The target is a helix-turn-helix domain-containing protein from Pseudomonadota, and the sequence below may be only one domain of it. Proteins with this fold commonly bind DNA.

Target sequence: MIPDPTPETISTERKQAGHTQSQASAAVGVTARAWQQYESGDRSMPDAAWWLYLLRVGRITLADLPAIPERQRAAVRGR

The site combines helix residues K15, Q16, A17, L55, R56 and V57 with loop residues G18, H19, G58, R59, I60 and T61. It is a mixed surface: small and greasy patches sit beside basic side chains, and exposed backbone offers hydrogen bonds.

The binder is an antibody Fv. H: marks its heavy chain and L: its light chain; residues without a prefix belong to the target. Numbering is sequential along each chain shown, not an antibody scheme.

Starting binder: VH: EVQLVESGGGLVKPGGSLKLSCAASGFTFSDYMMSWVRQSPEKRLEWVATIGQLGDLIYYPDSVKGRFTISRDNAKNTLYLQMSSLRSDDTAIYYCTRIDKAYYRMEYWGQGTILTVSS VL: DIVVTQSPKFMSTSAGDRVSITCKARQDDGIFINWYQQKPGQSPKLLIYRDSNRHTGVPDRFTGSGSGTDFTLTISSVQSEDVADYFCQQNLVTSSTFGAGTKLELK

Structure prediction before any mutation:
Amino acid sequence: MIPDPTPETISTERKQAGHTQSQASAAVGVTARAWQQYESGDRSMPDAAWWLYLLRVGRITLADLPAIPERQRAAVRGR
Amino acid sequence: EVQLVESGGGLVKPGGSLKLSCAASGFTFSDYMMSWVRQSPEKRLEWVATIGQLGDLIYYPDSVKGRFTISRDNAKNTLYLQMSSLRSDDTAIYYCTRIDKAYYRMEYWGQGTILTVSS
Amino acid sequence: DIVVTQSPKFMSTSAGDRVSITCKARQDDGIFINWYQQKPGQSPKLLIYRDSNRHTGVPDRFTGSGSGTDFTLTISSVQSEDVADYFCQQNLVTSSTFGAGTKLELK
């Protein structure tokens, strides 16, 4: 459901939005250099930045995000 | 049963203003980017505005930039288009459409509302 | 200025014929084309998305093909209910451009 943030996929999704690298980096609060490195493969894009980008450009919704693992959910503030 | 219902069209003189509305139902409105697309009497389709889910990420073509303002009220499930400095070539049917979250397609269109700009 | 050139403007054909409508995008690097059908008195309806994917409920006789800058909508056996205007669209989040349209009529 959520595409993997490979260099090629990052570039394709940005171009599909019509963003420059500077616009895309601003959408997720990273530097243009960091974004350039994500697309070249010199730096791996963090999942949080990737999901935020896809949310902001309307590629996914909150319902598309991975569920919290059951063990982690059970440990979060006793329910 | 996604529904989009446009309203607010009418007859306006050149230089006038008008505000269109689009009532949305059958889906979580705040999850979707929305657009206005118009169709001229010659049947030409022209995109005129897009707005992001939170009311940001707003885009216009040069033909309407500075004259049209897209907005949304997510609490009321309503999309708006405020138009000013209207010209005869703004005469069209105005459609509200939803941008598909997966493929940037316009899967759902309203029935349209008619704007006529004439002396 | 993004321009999508659609041809032909008009097409008159016989039921059962195979027809093709072309859409040429000027700029493109991984950008997809959508196709819409608009029957008389109706709003546009999505027919094909992402170059070649049929929208739910679209008959198999409609086929989208092509890549890069050249795209084609093919109707393999035209039926009377296919009388409509057809539009291609290059769609981005930041902008969208429609072809000028093709009117399909039956003889």

In the starting model, H:D56 forms a salt bridge with R56 and L:D29 one with K15. H:Y104 lies against Q16 and R59, while its side chain hydrogen-bonds to the backbone of V57. H:M33 covers V57 and G58, and L:F32 sits on Q16.

Every structure here is a computer prediction, and every effect is judged from how well the predicted interface scores; nothing was measured. Each candidate is compared with the running best.

## H:K101N with L:T94S

Q: H:K101, in CDR-H3, lies against T61. L:T94, in CDR-L3, pairs backbone to backbone with A17 and touches G18. What happens when a candidate carries both edits, K101N and T94S?

A: Predicted affinity falls, and the starting design stays the running best. Neither new side chain can be placed reliably by the model, so the old contacts can't be counted on. Asparagine is shorter than lysine and may reach T61 less well, but the two edits came together and the blame can't be divided.

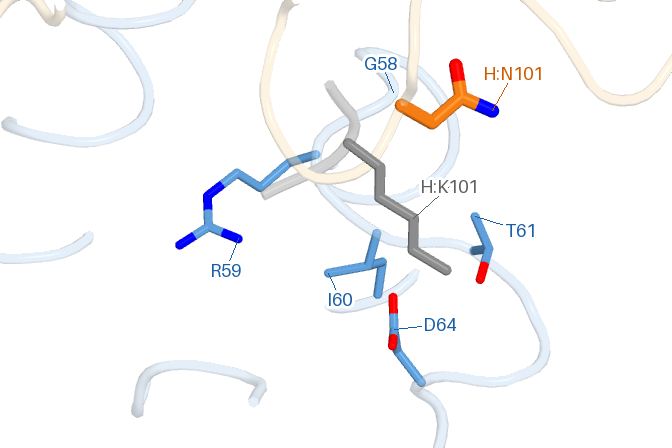
Close-up of H:K101N, old side chain gray, new one orange, with target residues G58, R59, I60, T61 and D64 in blue. In every panel, a dashed line is a polar contact in that particular model; a bond that most other predictions lack is treated as absent in the text.

## H:L57M, L:V93L and L:T94S

Q: H:L57, in CDR-H2, rests on R56. L:V93 touches A17, and its neighbor L:T94 has the A17 backbone pairing and G18 contact already described. How does a candidate with L57M, V93L and T94S rank?

A: It ranks higher, and all three edits are carried forward. H:M57 still covers R56. L:L93 now reaches V57 as well as A17 and pairs with the backbone of Q16. L:S94 keeps the A17 pairing, and its side chain hydrogen-bonds to the backbone of A17 and G18. H:Q53 also gains a bond to the backbone of I60. The larger leucine plausibly fills more of the greasy patch, though no single edit can claim the gain.

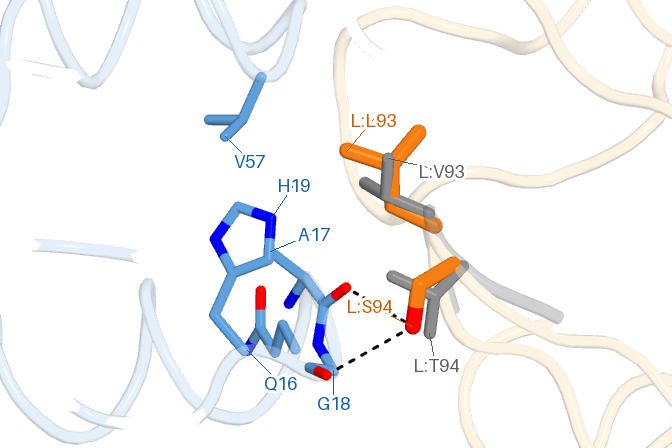
Close-up of L:V93L and L:T94S with target residues Q16, A17, G18, H19 and V57.

## H:M57L

Q: H:M57 lies along R56. If it alone goes back to leucine, with the light-chain edits kept, is M57L computed to be favorable?

A: It is computed to be unfavorable, so methionine stays. The model no longer gives residue 57 a dependable position. Because this edit stands alone, it is direct predicted evidence for methionine here; its long, flexible side chain may follow the arginine better than branched leucine does.

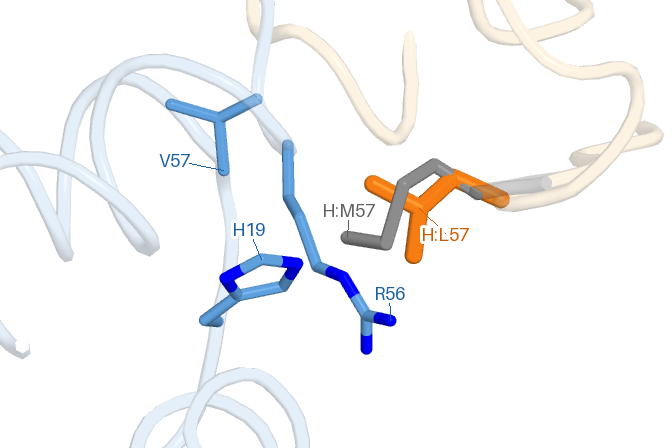
Close-up of H:M57L with target residues H19, R56 and V57.

## L:F32Y

Q: L:F32, in CDR-L1, stacks its ring against Q16. Tyrosine keeps the ring and adds a hydroxyl. Does F32Y change the ranking?

A: Hardly at all: predicted affinity stays level, and the running best is kept. L:Y32 covers Q16 just as before. The added hydroxyl makes no listed bond to the target, which would fit the flat result.

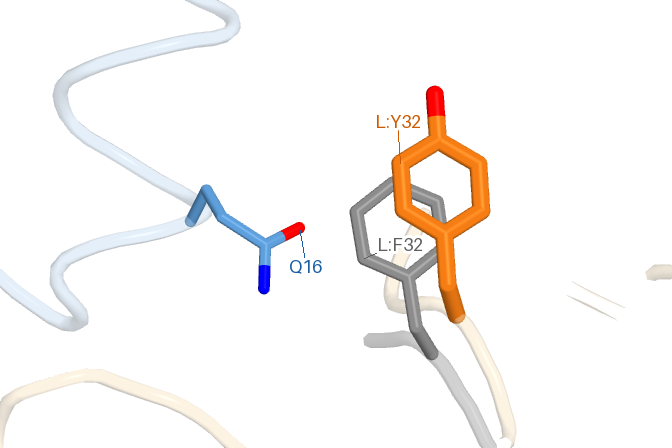
Close-up of L:F32Y with target residue Q16.

## H:Y104D

Q: H:Y104, in CDR-H3, touches Q16, V57 and R59, and its side chain bonds to the backbone of V57. Aspartate is much smaller but brings a negative charge near a basic residue. Where does Y104D rank?

A: Much lower; the tyrosine is retained. The model finds no trustworthy placement for H:D104. Losing a large aromatic side chain that spans several target residues probably costs more than a charge near R59 could repay.

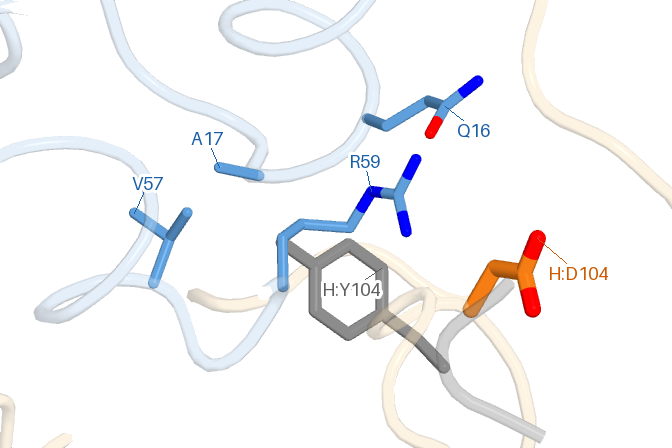
Close-up of H:Y104D, with the variant laid onto the earlier design's pose, and target residues Q16, A17, V57 and R59.

## H:M33A with L:L92M

Q: H:M33, in CDR-H1, covers V57 and G58. L:L92, in CDR-L3, sits against Q16 and G18. One edit, M33A, removes bulk; the other, L92M, swaps one greasy side chain for another. What is the combined effect?

A: Predicted affinity rises by a large margin, and both edits join the running best. Yet H:A33 has no lasting contact with the target, and L:M92 touches the same two residues as before. The only listed gain is L:S94 settling against G18. These contacts don't account for so large an improvement, nor do they show which edit matters more.

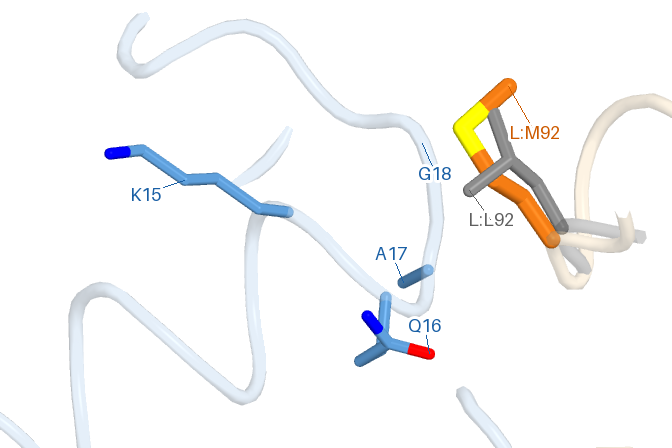
Close-up of L:L92M with target residues K15, Q16, A17 and G18.

## H:L54F

Q: H:L54, in CDR-H2, only grazes R56. Does a larger, aromatic side chain, L54F, help at this margin?

A: Yes, the candidate ranks higher, and phenylalanine is carried forward. H:F54 now lies against L55. A likely reason is that the bigger hydrophobic ring covers a greasy target residue that leucine left alone.

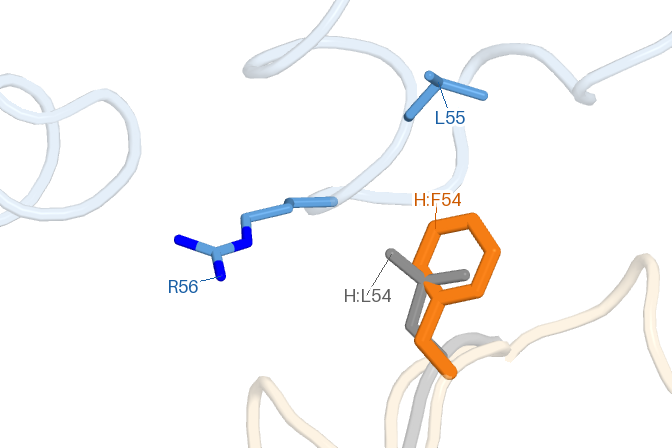
Close-up of H:L54F with target residues L55 and R56.

## H:D31N, H:K101N and L:N91S

Q: H:D31, in CDR-H1, touches T61. H:K101 rests on R59 and T61, and its backbone bonds to R59. L:N91, in CDR-L3, just brushes Q16. What do D31N, K101N and N91S do together?

A: Predicted affinity is essentially unchanged, so none is adopted. H:N31 still meets T61 and L:S91 still brushes Q16. The side chain of H:N101 bonds to the backbone of G58, and L:L93 gains a backbone pairing with A17, but H:Y104 loses its contact with V57. Gains and losses may roughly cancel.

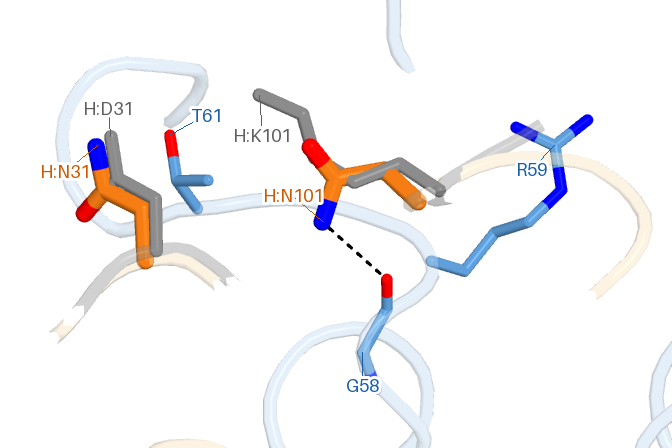
Close-up of H:K101N and H:D31N with target residues G58, R59 and T61.

## H:Y59F with H:A102L

Q: H:Y59, in CDR-H2, hydrogen-bonds to H19. H:A102, in CDR-H3, makes slight contact with R59. How does a candidate with Y59F and A102L fare?

A: It ranks lower, and the running best stands. H:F59 merely skims H19, and H:L102 gets no closer to R59 than alanine did. H:M57 picks up contact with H19, without rescuing the ranking. Phenylalanine lacks the hydroxyl of tyrosine, so the lost bond is a plausible cause, although A102L may share in it.

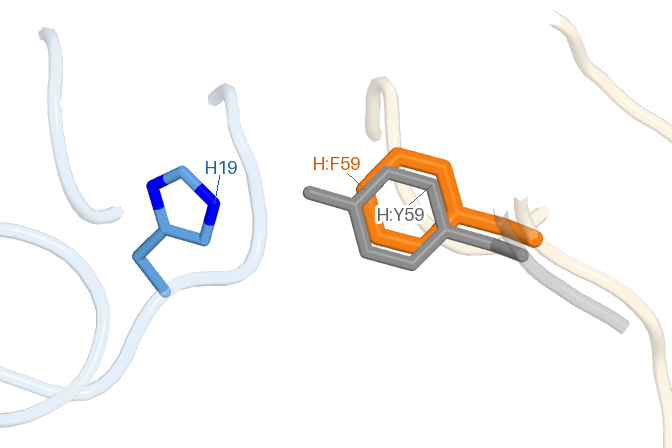
Close-up of H:Y59F with target residue H19.

## H:A102G, H:Y104H and L:S94G

Q: H:A102 scarcely meets R59. H:Y104 now spans Q16, A17, V57 and R59 and bonds to the V57 backbone. L:S94 holds the backbone of A17 and G18. What follows from A102G, Y104H and S94G?

A: A steep fall in predicted affinity; all three are dropped. None of the new residues has a reliable modelled position. Histidine is smaller than tyrosine, and glycine has no side chain with which to replace serine's bonds, so both changes could hurt. Their shares remain unknown.

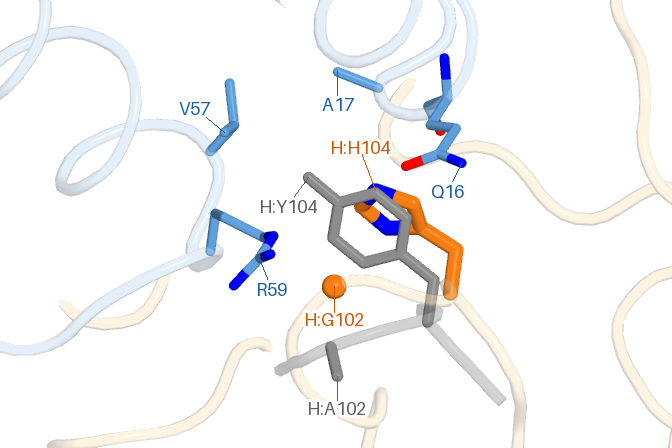
Close-up of H:Y104H and H:A102G with target residues Q16, A17, V57 and R59.

## H:Q53R, H:A102P and L:M92R

Q: H:Q53, in CDR-H2, uses its side chain to bond to the backbone of L55 and I60. H:A102 has its faint touch on R59, and L:M92 covers Q16 and G18. Is a candidate with Q53R, A102P and M92R computed to be favorable?

A: No, strongly unfavorable, and the running best is unchanged. The model is unsure where all three new residues go. Two of the edits add positive charge to a site that already holds K15, R56 and R59, so repulsion may contribute, but this candidate can't separate that from the effect of proline.

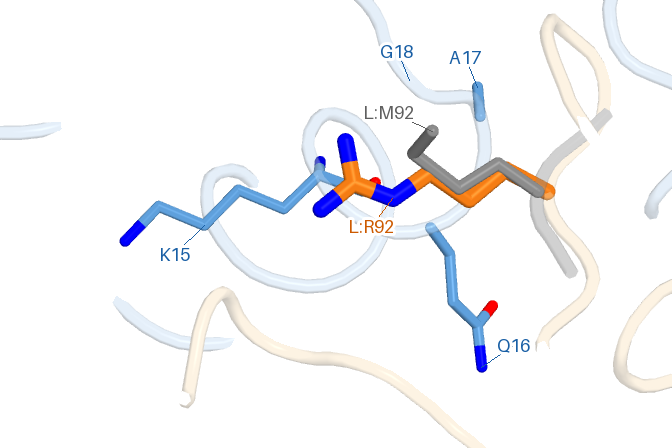
Close-up of L:M92R with target residues K15, Q16, A17 and G18.

## H:D31N

Q: H:D31 lies against T61. Taken alone, D31N removes a negative charge and barely alters size. Does the ranking move?

A: It stays about where it was, and aspartate is kept. H:N31 makes the same contact with T61, and L:I31 now touches Q16. The charge seems to matter little at this position, as expected if the contact depends mostly on shape.

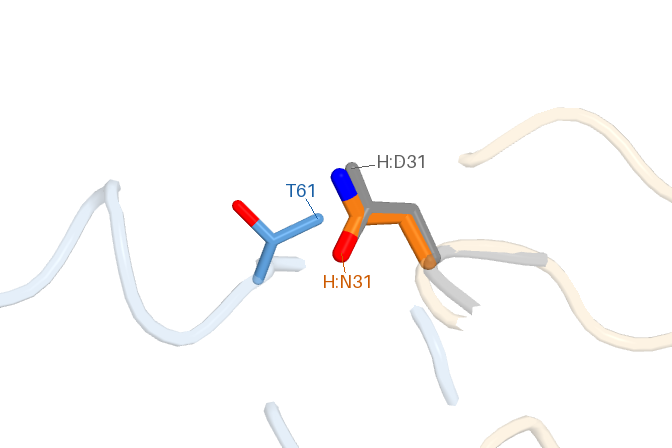
Close-up of H:D31N with target residue T61.

## H:M57F

Q: H:M57 covers R56. Phenylalanine is bulkier and could touch more of the target. Does M57F rank higher or lower?

A: Far lower, so methionine stays, even though H:F57 reaches H19, A27, R56 and V57, and H:F54 gains contact with R56. Meanwhile H:Q53 loses its bond to the I60 backbone and H:Y104 its contact with V57. The rigid ring may disturb its neighbors; contact count alone would have misled.

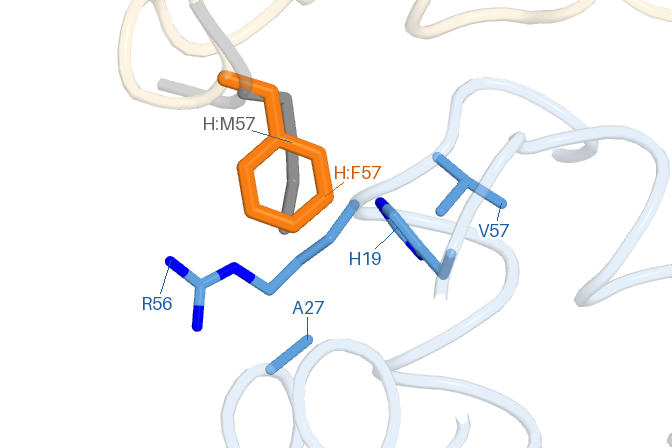
Close-up of H:M57F with target residues H19, A27, R56 and V57.

## H:D31T, H:Y104H and L:I31L

Q: H:D31 touches T61, H:Y104 has its broad contacts and V57 backbone bond, and L:I31, in CDR-L1, lies on K15. What is predicted for D31T, Y104H and I31L together?

A: Predicted affinity drops sharply, and no edit is kept. H:T31 still meets T61, and L:L31 moves from K15 to Q16. H:H104 touches only Q16, bonding to its backbone, and H:K101 loses its backbone bond to R59. The smaller ring at 104 is the likeliest source of lost coverage, though the edits aren't separated.

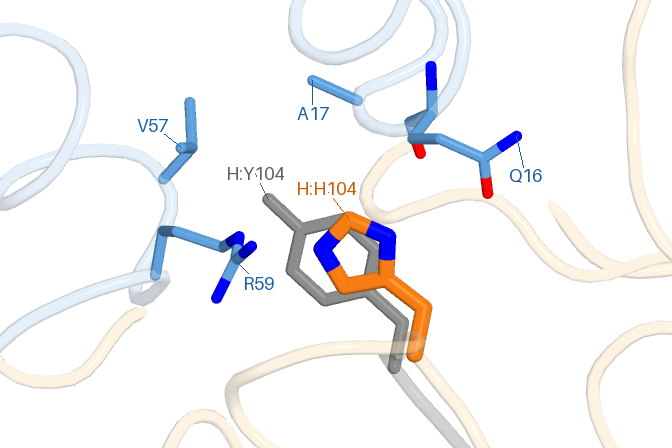
Close-up of H:Y104H with target residues Q16, A17, V57 and R59.

## H:Q53R

Q: H:Q53 bonds through its side chain to the backbone of L55 and I60. Here Q53R comes alone. Where does it rank?

A: Lower, and glutamine remains. H:R53 lies against L55 but makes neither backbone bond. H:F54 shifts from L55 to R56, H:K101 leaves T61, and H:Y104 leaves V57. New touches by H:M57 on H19 and L:I31 on Q16 don't compensate. A larger, charged side chain probably suits this basic neighborhood less than neutral glutamine.

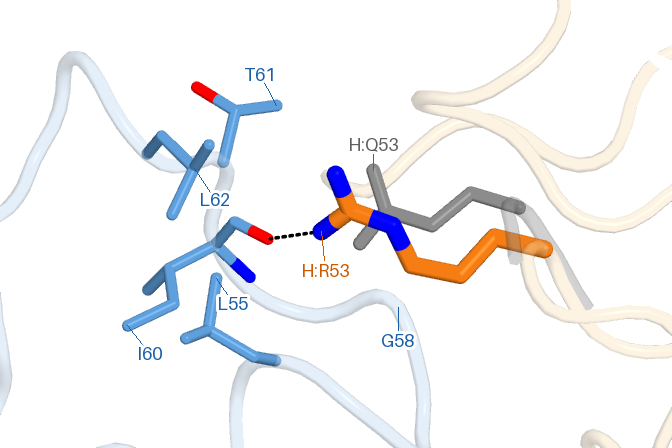
Close-up of H:Q53R with target residues L55, G58, I60, T61 and L62.

## The overall best

The best design is the one reached with H:L54F. It also carries H:M33A, H:L57M, L:L92M, L:V93L and L:T94S, and it ranks far above the starting design by prediction.

Final binder: VH: EVQLVESGGGLVKPGGSLKLSCAASGFTFSDYAMSWVRQSPEKRLEWVATIGQFGDMIYYPDSVKGRFTISRDNAKNTLYLQMSSLRSDDTAIYYCTRIDKAYYRMEYWGQGTILTVSS VL: DIVVTQSPKFMSTSAGDRVSITCKARQDDGIFINWYQQKPGQSPKLLIYRDSNRHTGVPDRFTGSGSGTDFTLTISSVQSEDVADYFCQQNMLSSSTFGAGTKLELK

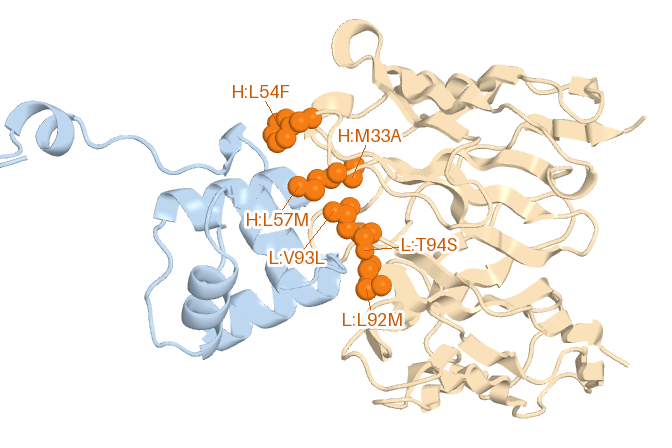
The whole final complex, target pale blue and binder pale orange, with side chains that differ from the start as orange spheres.

## What this target wants from a binder

The predictions favor a large aromatic anchor at H:104. Tyrosine spans Q16, A17, V57 and R59 and bonds to the V57 backbone; aspartate alone ranks far lower, and histidine does so in both mixed candidates.

In CDR-H2, they favor neutral glutamine at H:53 for the backbone of L55 and I60, phenylalanine at H:54 against L55, and methionine at H:57 along R56. Leucine and phenylalanine each do worse at 57, so both fit and flexibility may count. H:D56 keeps its salt bridge with R56 throughout the starting and final models, but it is never tested. Tyrosine at H:59 looks useful for its bond to H19, with some doubt because its edit had company.

On the light chain, greasy side chains at 92 and 93 suit Q16, A17, G18 and V57, and a small hydroxyl residue at 94 suits the backbone of A17 and G18. These preferences come from combined edits. So does the benefit of alanine at H:33, which the contacts leave unexplained.

Some positions are tolerant: H:31 accepts asparagine, and L:32 accepts either phenylalanine or tyrosine. H:K101N is ambiguous, falling in one pairing and holding level in another.

What to avoid, on these predictions, is shrinking the H:104 anchor, adding positive charge at H:53 and probably at L:92, and crowding H:57 with a ring. More contacts don't guarantee a better predicted binder; keeping the well-placed ones matters more.